# Substitutions in a minibinder against a Bacillus SAM-dependent methyltransferase

The starting design is a 67-residue minibinder that rests its second and third helices and its C-terminal loop against a SAM-dependent methyltransferase from Bacillus. All structures and binding effects here are computed, not measured, and may be mistaken.

Target sequence: MYTYYSNRASEYEAVYNRNDPVRQAEQKMLEQKLKDICIGRKVLEVACGTGYWTKYVTDVAAHITAIDYSDEVLAIAKEKELSKEKVTFQKGDAFKLEQMKDIFQGAYANFWFSHIKKEEITSFLIQFHHVLEKGAIVCFADNLYNEGIGGELIRKDGDINTYKIRTLSTGERYEIIKNYYTQEELQSILEPFALDLNFHIGECFWWVTYKVK

Starting binder sequence: MKYDYRGRMITLAEAKELLQEAMASGDSSARDALLAILRQILHDDPQNAEARALNKEFAPDGYYDNH

In silico complex, binder last:
Amino acid sequence: MYTYYSNRASEYEAVYNRNDPVRQAEQKMLEQKLKDICIGRKVLEVACGTGYWTKYVTDVAAHITAIDYSDEVLAIAKEKELSKEKVTFQKGDAFKLEQMKDIFQGAYANFWFSHIKKEEITSFLIQFHHVLEKGAIVCFADNLYNEGIGGELIRKDGDINTYKIRTLSTGERYEIIKNYYTQEELQSILEPFALDLNFHIGECFWWVTYKVK
Amino acid sequence: MKYDYRGRMITLAEAKELLQEAMASGDSSARDALLAILRQILHDDPQNAEARALNKEFAPDGYYDNH
């Protein structure tokens, strides 16, 4: 999965520029939600990729620490030349966040949650919340499942995860973890860590915001 | 059944022809607009066989997911 995103780095942001008015409207709503959450705060962005969402919140946040595991996507993110006083792009492992020395007032991860093995969700959330202060504001956002679109959802016997095939413009094919969630599932997963859970369920995307217990 | 494509009312048969033309010419803007129509159809009626077949033929892997 990390190899797919590293090799995809040059075409990474194409997903955000599709000529679909509903999708564009929902992305704009998420952009505004992220600004509202990040304004005046010291923020952690997990799985920042090429910094697409980072650039929208930089001007309103006090500071953003944006991490990704891929050197290739981080190189592209740094080329955006965002204010170095406001943004730090760094290599980081989402499953080793407690090694960070900072404590954050807000955090978000966009289009990351669906790629977590279900067996590892609790481990991720424990590490993630370890670096957040009580009352910190969190946003997770990801894709909704729409039957009949987006390619075949692959299930494997004895495996609770689901998978999809991705093909690069070069023709290279990868199988990636792609887990989809209902609001009820997200509620159950997040409620041990969260106050004031608030869900948005669109046609294309979902997001949830909450305050850290 | 007809759908609004850039102010023109089209059938799914016409959408298929327009998708073929967009693919042949590399017109990603036209492709995206036509695939958005299919996405809306399948959102409203996931069992629409014609729209499912067109998405399977013309949408790249992962087209409808942000990652």

Binder helix 2 runs past target Asn19, Asp20 and Glu203, while helix 3 meets the target loop from Glu147 to Ile149. The binder's tail, residues 61 to 67, lies among basic and aromatic target side chains.

Each design modifies the baseline, the best design up to that point. Substituted positions always belong to the binder.

## Asp65Gln

In the tail, Asp65 forms salt bridges with target Lys164 and Arg166, contacts Asn143 and Lys178, and hydrogen-bonds to Tyr180 and, through its backbone, Arg18. The predicted verdict on Asp65Gln is reduced binding. Gln65 retains only the contacts with target Asn143 and Tyr180, suggesting that a neutral amide cannot replace a carboxylate in this basic patch.

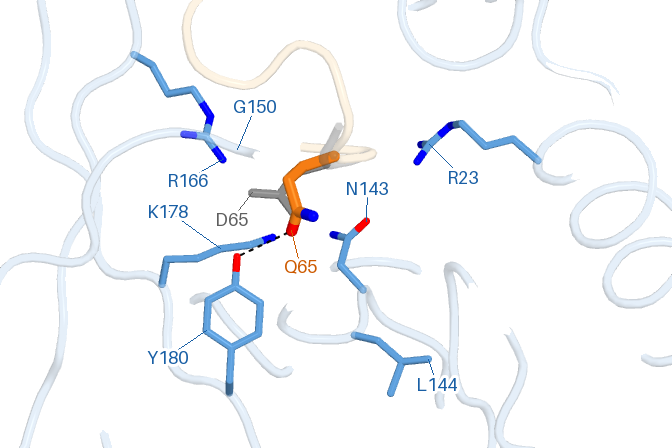
Asp65Gln, with the old side chain in gray, the new in orange, and target residues including Asn143, Arg166 and Tyr180 in blue. Throughout, dashed lines are the polar contacts of just the one model drawn; the discussion ignores those that don't recur across predictions.

## Gln40Asn/Tyr63His/Asn66Gly

Gln40, in helix 2, hydrogen-bonds to target Glu203, and Tyr63 lies against target Arg18. Asn66 nestles among target Val15, Tyr16, Phe111 and Phe205, with hydrogen bonds to Arg23, Gln27 and Asn143. Under these substitutions, predicted affinity goes down sharply. The binder can no longer be placed reliably. Glycine may loosen the tail and vacate a well-packed site, although its effect is not isolated.

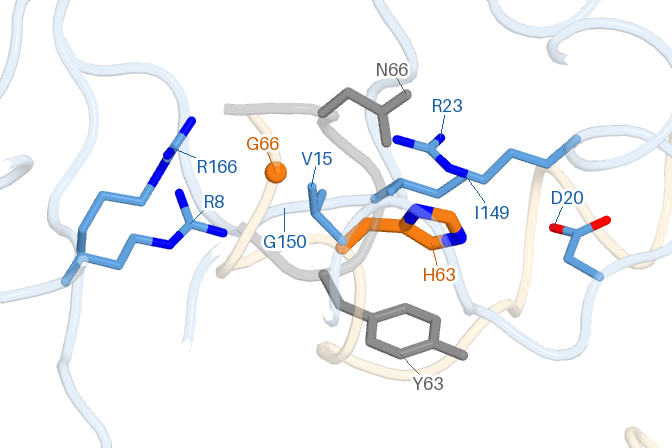
Asn66Gly and Tyr63His, with target Val15, Arg23 and Arg166.

## Tyr63Gln

Tyr63 engages target Arg18 through both packing and a backbone hydrogen bond. Tyr63Gln yields a binder expected to grip the target less firmly than the baseline. Its binding geometry is uncertain. Since glutamine could supply the same backbone bond, the likely loss is the aromatic ring, a good packing partner for arginine.

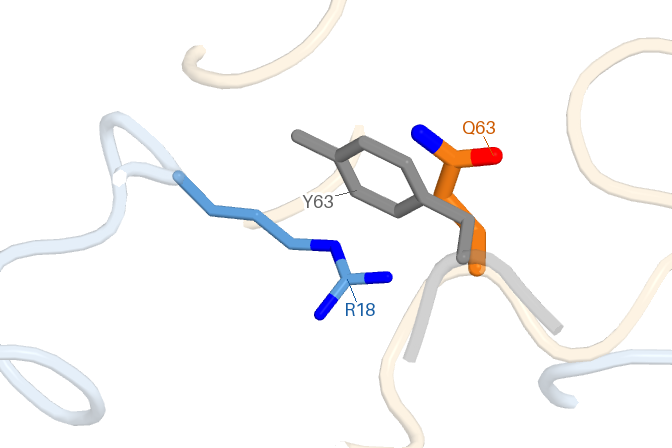
Tyr63Gln, with target Arg18.

## His43Asp

His43, in helix 2, rests against target Glu203. Checked in silico, His43Asp looks like a major downgrade. No dependable arrangement of the complex emerges, plausibly because the new carboxylate repels that of target Glu203.

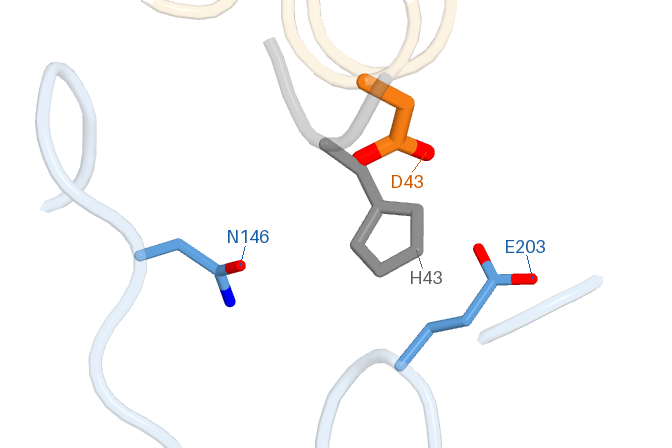
His43Asp overlaid on the baseline pose, with target Asn146 and Glu203.

## Asp65Pro

Asp65 links the tail to target Lys164 and Arg166 by charge, and to Arg18 through its backbone. Computed affinity following Asp65Pro turns out much lower. The bound position is unresolved. Proline removes the charge, as glutamine does, and also restricts the backbone, which may explain the heavier penalty.

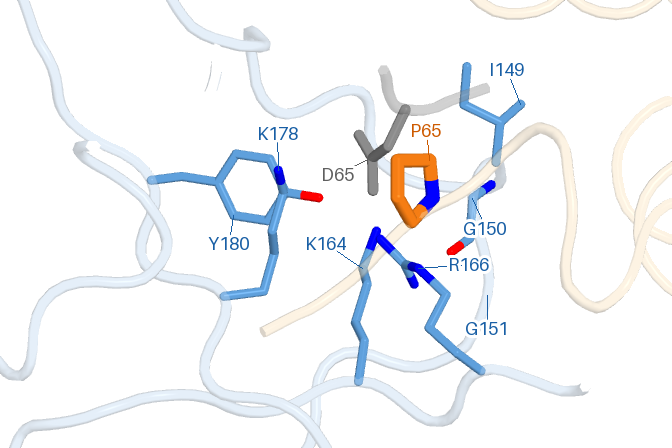
Asp65Pro overlaid on the baseline pose, with target Lys164, Arg166 and Lys178.

## Gln40Arg

Gln40 offers a neutral hydrogen bond to target Glu203. The predicted verdict on Gln40Arg is improved binding, and this design becomes the baseline. Arg40 forms a salt bridge with the same glutamate. A long, positive side chain beside binder Arg39 probably complements this acidic surface better than an amide does.

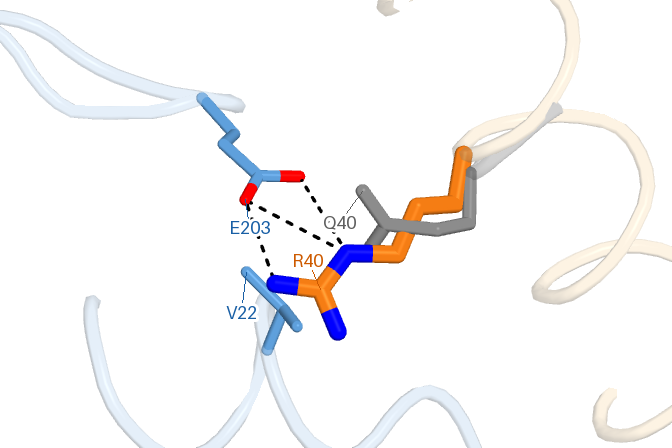
Gln40Arg, with target Val22 and Glu203.

## Leu42Ile/Arg52Asn/Asp61Tyr

Leu42, in helix 2, contacts target Ile149, and Arg52, in helix 3, grazes target Glu147 and Gly148. Asp61 hydrogen-bonds to target Thr167. Under these substitutions, modelled affinity falls steeply. Without a trustworthy structure, the loss cannot be assigned to altered branching, the missing charges or the added ring.

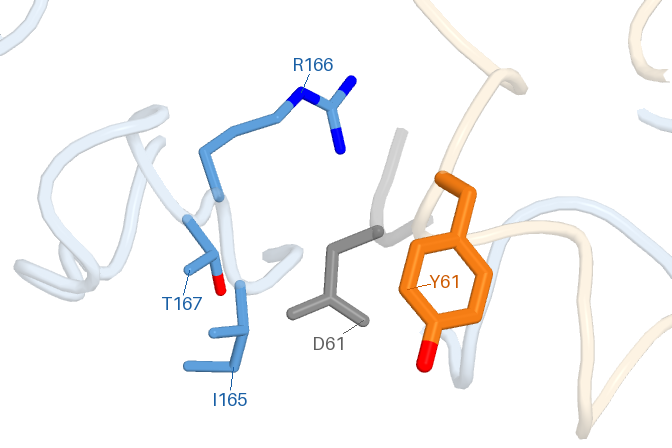
Asp61Tyr overlaid on the baseline pose, with target Ile165, Arg166 and Thr167.

## Ser29Asp/Ala33Glu/His43Tyr

Along helix 2, Ser29 hydrogen-bonds to target Asn19, Ala33 just reaches that residue, and His43 contacts target Glu203. The combination yields a binder predicted to grip more firmly, and all three substitutions join Arg40 in the baseline.

Glu33 lies against target Asn19 and hydrogen-bonds to it, whereas Asp29 only brushes it. Tyr43 maintains the packing with target Glu203, and binder Asn55 loses a hydrogen bond to the target Gly148 backbone. The longer reach of Glu33 or the larger ring of Tyr43 could contribute, but neither is tested alone.

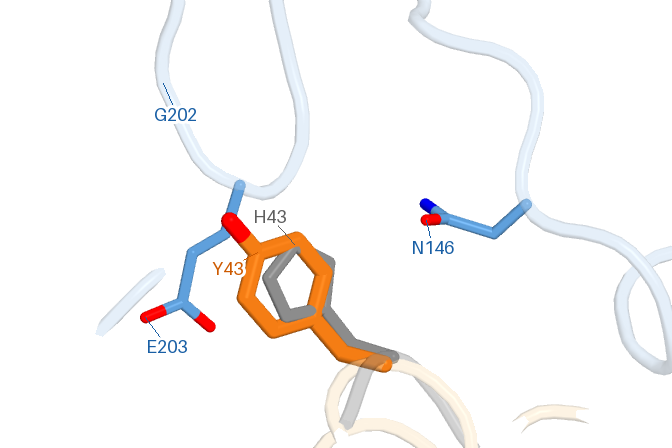
His43Tyr, with target Asn146, Gly202 and Glu203.

## Asp61Phe

Asp61 lies along target Ile165, Arg166 and Thr167, hydrogen-bonding to the threonine. In silico, Asp61Phe looks like a downgrade. Phe61 contacts target Gly151 and Ile165 but lacks the hydrogen bond, and binder Glu33 also loses its bond to target Asn19. New contacts elsewhere apparently do not compensate, suggesting that a small, polar side chain suits position 61 better.

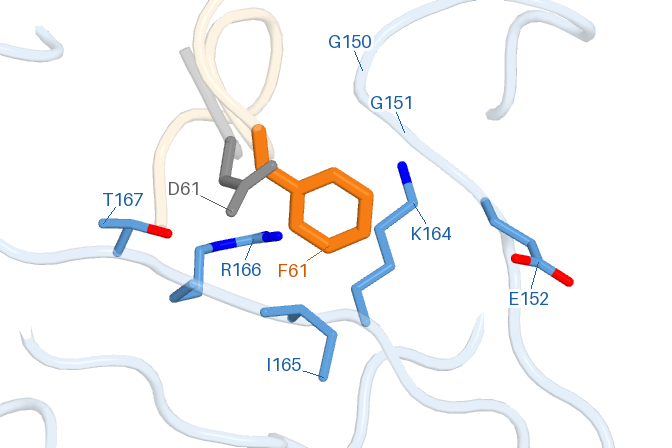
Asp61Phe, with target Gly151, Ile165, Arg166 and Thr167.

## Asp61Asn/Tyr63Leu/His67Pro

Asp61 bonds to target Thr167, and Tyr63 leans on target Arg18. The terminal His67 sits among target Tyr5, Tyr12, Val15 and Phe111, with hydrogen-bond partners that include Arg8 and Tyr16. Predicted affinity following these substitutions turns out far lower. The new contacts cannot be established, but removing a charge and two aromatic rings while stiffening the terminus probably disrupts the tail's fit.

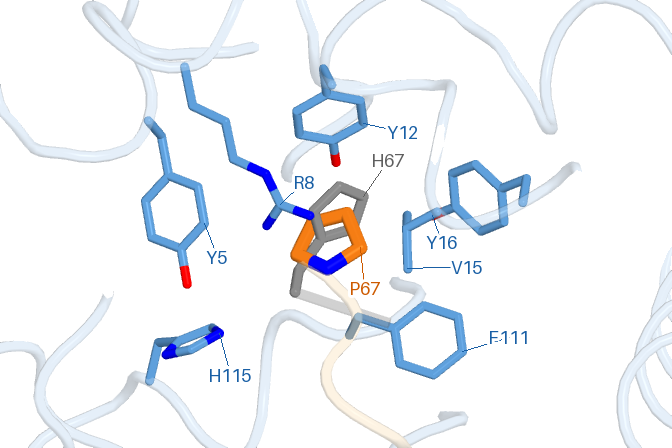
His67Pro, with target Tyr5, Tyr12, Tyr16 and Phe111.

## Asp32Leu/Asp61Ile/His67Tyr

Asp32, in helix 2, contacts target Arg18 and hydrogen-bonds to the Asn19 backbone. Asp61 bonds to target Thr167, and His67 occupies the aromatic site around target Tyr12. The computed verdict is greatly reduced binding. No convincing binding mode remains. Leucine and isoleucine cannot reproduce the aspartates' side-chain hydrogen bonds, and tyrosine might crowd the terminal site, so several causes are possible.

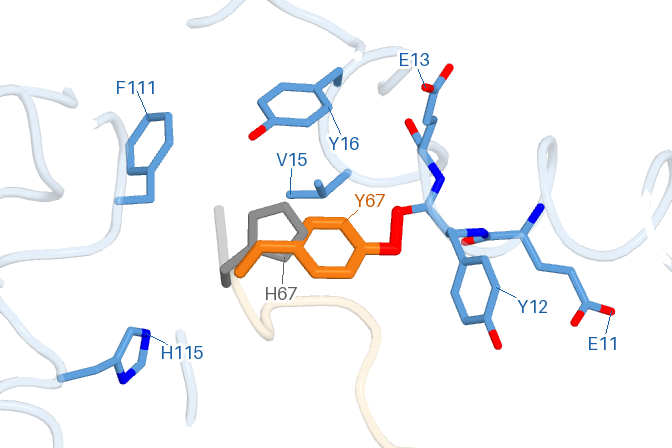
His67Tyr, with target Tyr12, Tyr16, Phe111 and His115.

## Ala36Leu/Arg39Gly/Asp65His

In helix 2, Ala36 abuts target Asp20, while Arg39 forms salt bridges with target Asp20 and Glu203. Asp65 pairs with target Lys164 and Arg166. Under these substitutions, expected affinity drops markedly. The binder's placement is indeterminate. Losing charge pairs in both helix and tail is a likely cause, perhaps compounded by extra bulk at position 36.

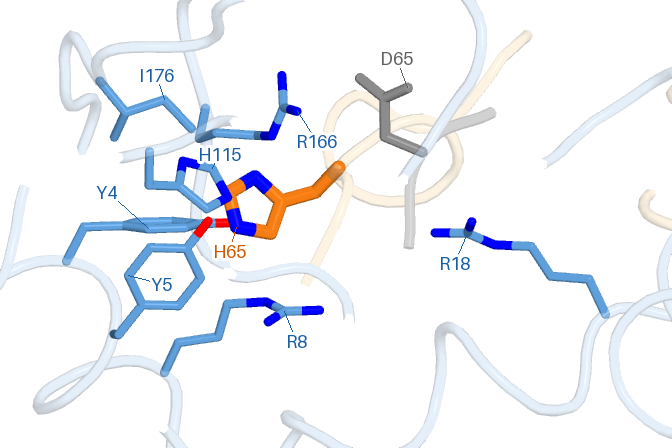
Asp65His overlaid on the baseline pose, with target Arg8, Arg18 and Arg166.

## Asp61Pro/Asp65Thr/Asn66Thr

Asp61 and Asp65 hold the tail against the target segment from Lys164 to Thr167, and Asn66 fits beside target Tyr16 and Phe111. Replacing them yields a binder modelled to grip less firmly than the baseline. Pro61 only skims target Thr167, and both threonines make marginal contacts around target Val15 and Arg166. Binder Arg39 gains packing, but Asp32 and Glu33 lose hydrogen bonds to target Asn19. A loosened tail probably accounts for much of the decline.

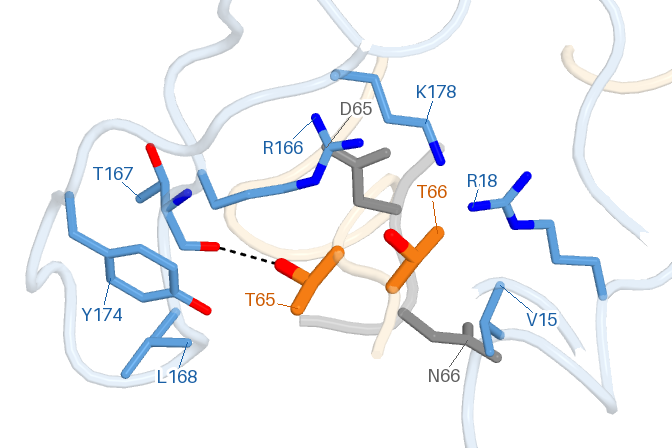
Asn66Thr and Asp65Thr, with the baseline binder overlaid on the new pose beside target Val15, Arg18, Arg166 and Lys178.

## Arg39His/Gly62Glu/Asp65Glu

Arg39 bridges target Asp20 and Glu203, Gly62 lightly touches target Arg18, Gly150 and Arg166, and Asp65 pairs with target Lys164 and Arg166. Checked in silico, this design looks like a substantial downgrade.

Glu65 preserves the salt bridges, and Glu62 rests against target Arg166. His39 hydrogen-bonds to target Asp20 and contacts Ile149 but forms no salt bridge. The shorter, largely neutral histidine is therefore a plausible cause, although the tail substitutions may contribute, since binder Asp61 trades its bond to target Thr167 for one to Gly151.

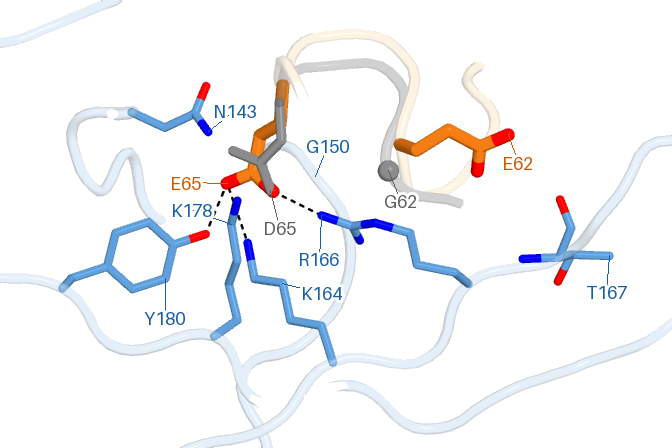
Asp65Glu and Gly62Glu, with target Lys164, Arg166 and Tyr180.

## Glu17Arg/Asn55His/His67Ala

Glu17, in helix 1, has no persistent target contact, and Asn55, in helix 3, touches target Ile149. His67 packs and hydrogen-bonds extensively around target Tyr12, Tyr16 and Phe111. Predicted affinity following these substitutions turns out higher, and all three enter the baseline.

Arg17 makes no steady contact either, His55 stays against target Ile149, and Ala67 touches only target Tyr12. Binder Asp29 and Glu33 gain backbone hydrogen bonds to target Asn19, while binder Asp32 and Asp61 lose their bonds to target Asn19 and Thr167, respectively. These contacts do not readily explain the gain, but His67 appears dispensable in this combination.

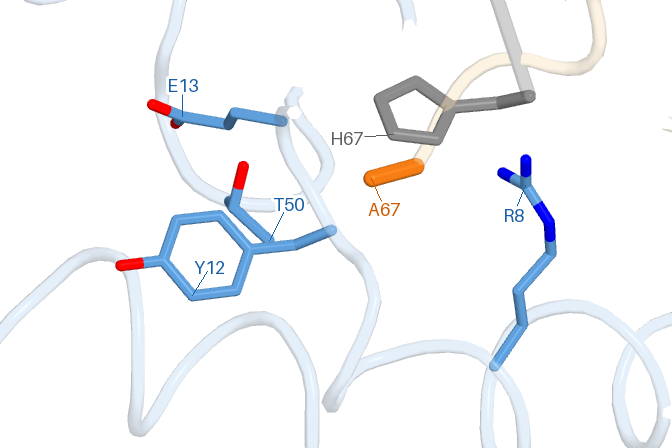
His67Ala, with the earlier binder overlaid on the new pose beside target Arg8, Tyr12, Glu13 and Thr50.

## Asp32Tyr/Leu42Gln/Asp61Asn

Asp32 contacts target Arg18 and Asn19, and Leu42 covers target Gly148 and Ile149. Asp61 now lies against target Gly150 and Gly151, with its backbone bonded to Arg166. The predicted verdict is strongly reduced binding. The complex has no well-defined geometry. Removing acids near target arginines and making a hydrophobic contact polar could both be costly.

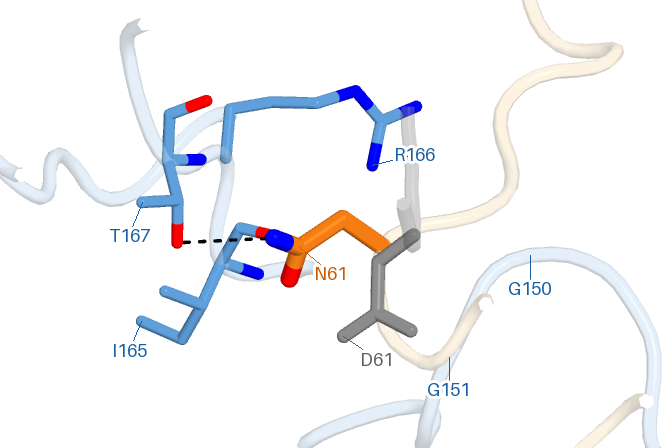
Asp61Asn, with target Gly150, Gly151 and Arg166.

## The final design and what the target favors

The best design overall is Glu17Arg/Ser29Asp/Ala33Glu/Gln40Arg/His43Tyr/Asn55His/His67Ala. It is predicted to bind far better than the starting design, and its interface is modelled with confidence.

Final binder sequence: MKYDYRGRMITLAEAKRLLQEAMASGDSDARDELLAILRRILYDDPQNAEARALHKEFAPDGYYDNA

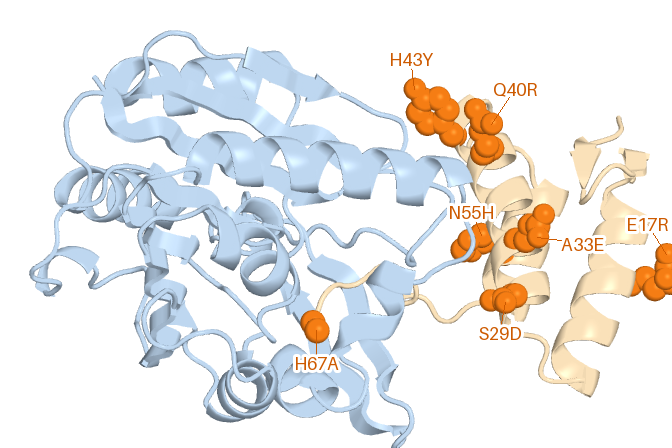
The final complex, with the target in pale blue, the binder in pale orange and side chains that differ from the start as orange spheres.

In binder helix 2, the predictions favor arginines facing the target's acidic patch: Arg39 pairs with target Asp20 and Glu203, and Arg40 with Glu203. Gln40Arg is the only gain traced to a single substitution. Position 43 accommodates a histidine or tyrosine ring, but aspartate is strongly disfavored. Combined substitutions give less direct support for polar residues at 29, 32 and 33 around target Asn19, a small residue at 36, and leucine at 42, which joins binder His55 and Tyr64 against target Ile149.

In the binder's tail, the predictions favor aspartates at 61 and 65 near target Arg166 and tyrosine at 63 against target Arg18, each supported by single substitutions. Asn66 supplies packing and hydrogen bonds, although it is never varied alone, and alanine can suffice at 67. The changes to avoid, on these predictions, are neutralizing the paired charges, placing aspartate beside target Glu203, removing the ring at 63, and introducing a bulky hydrophobic residue at 61 or proline at 65.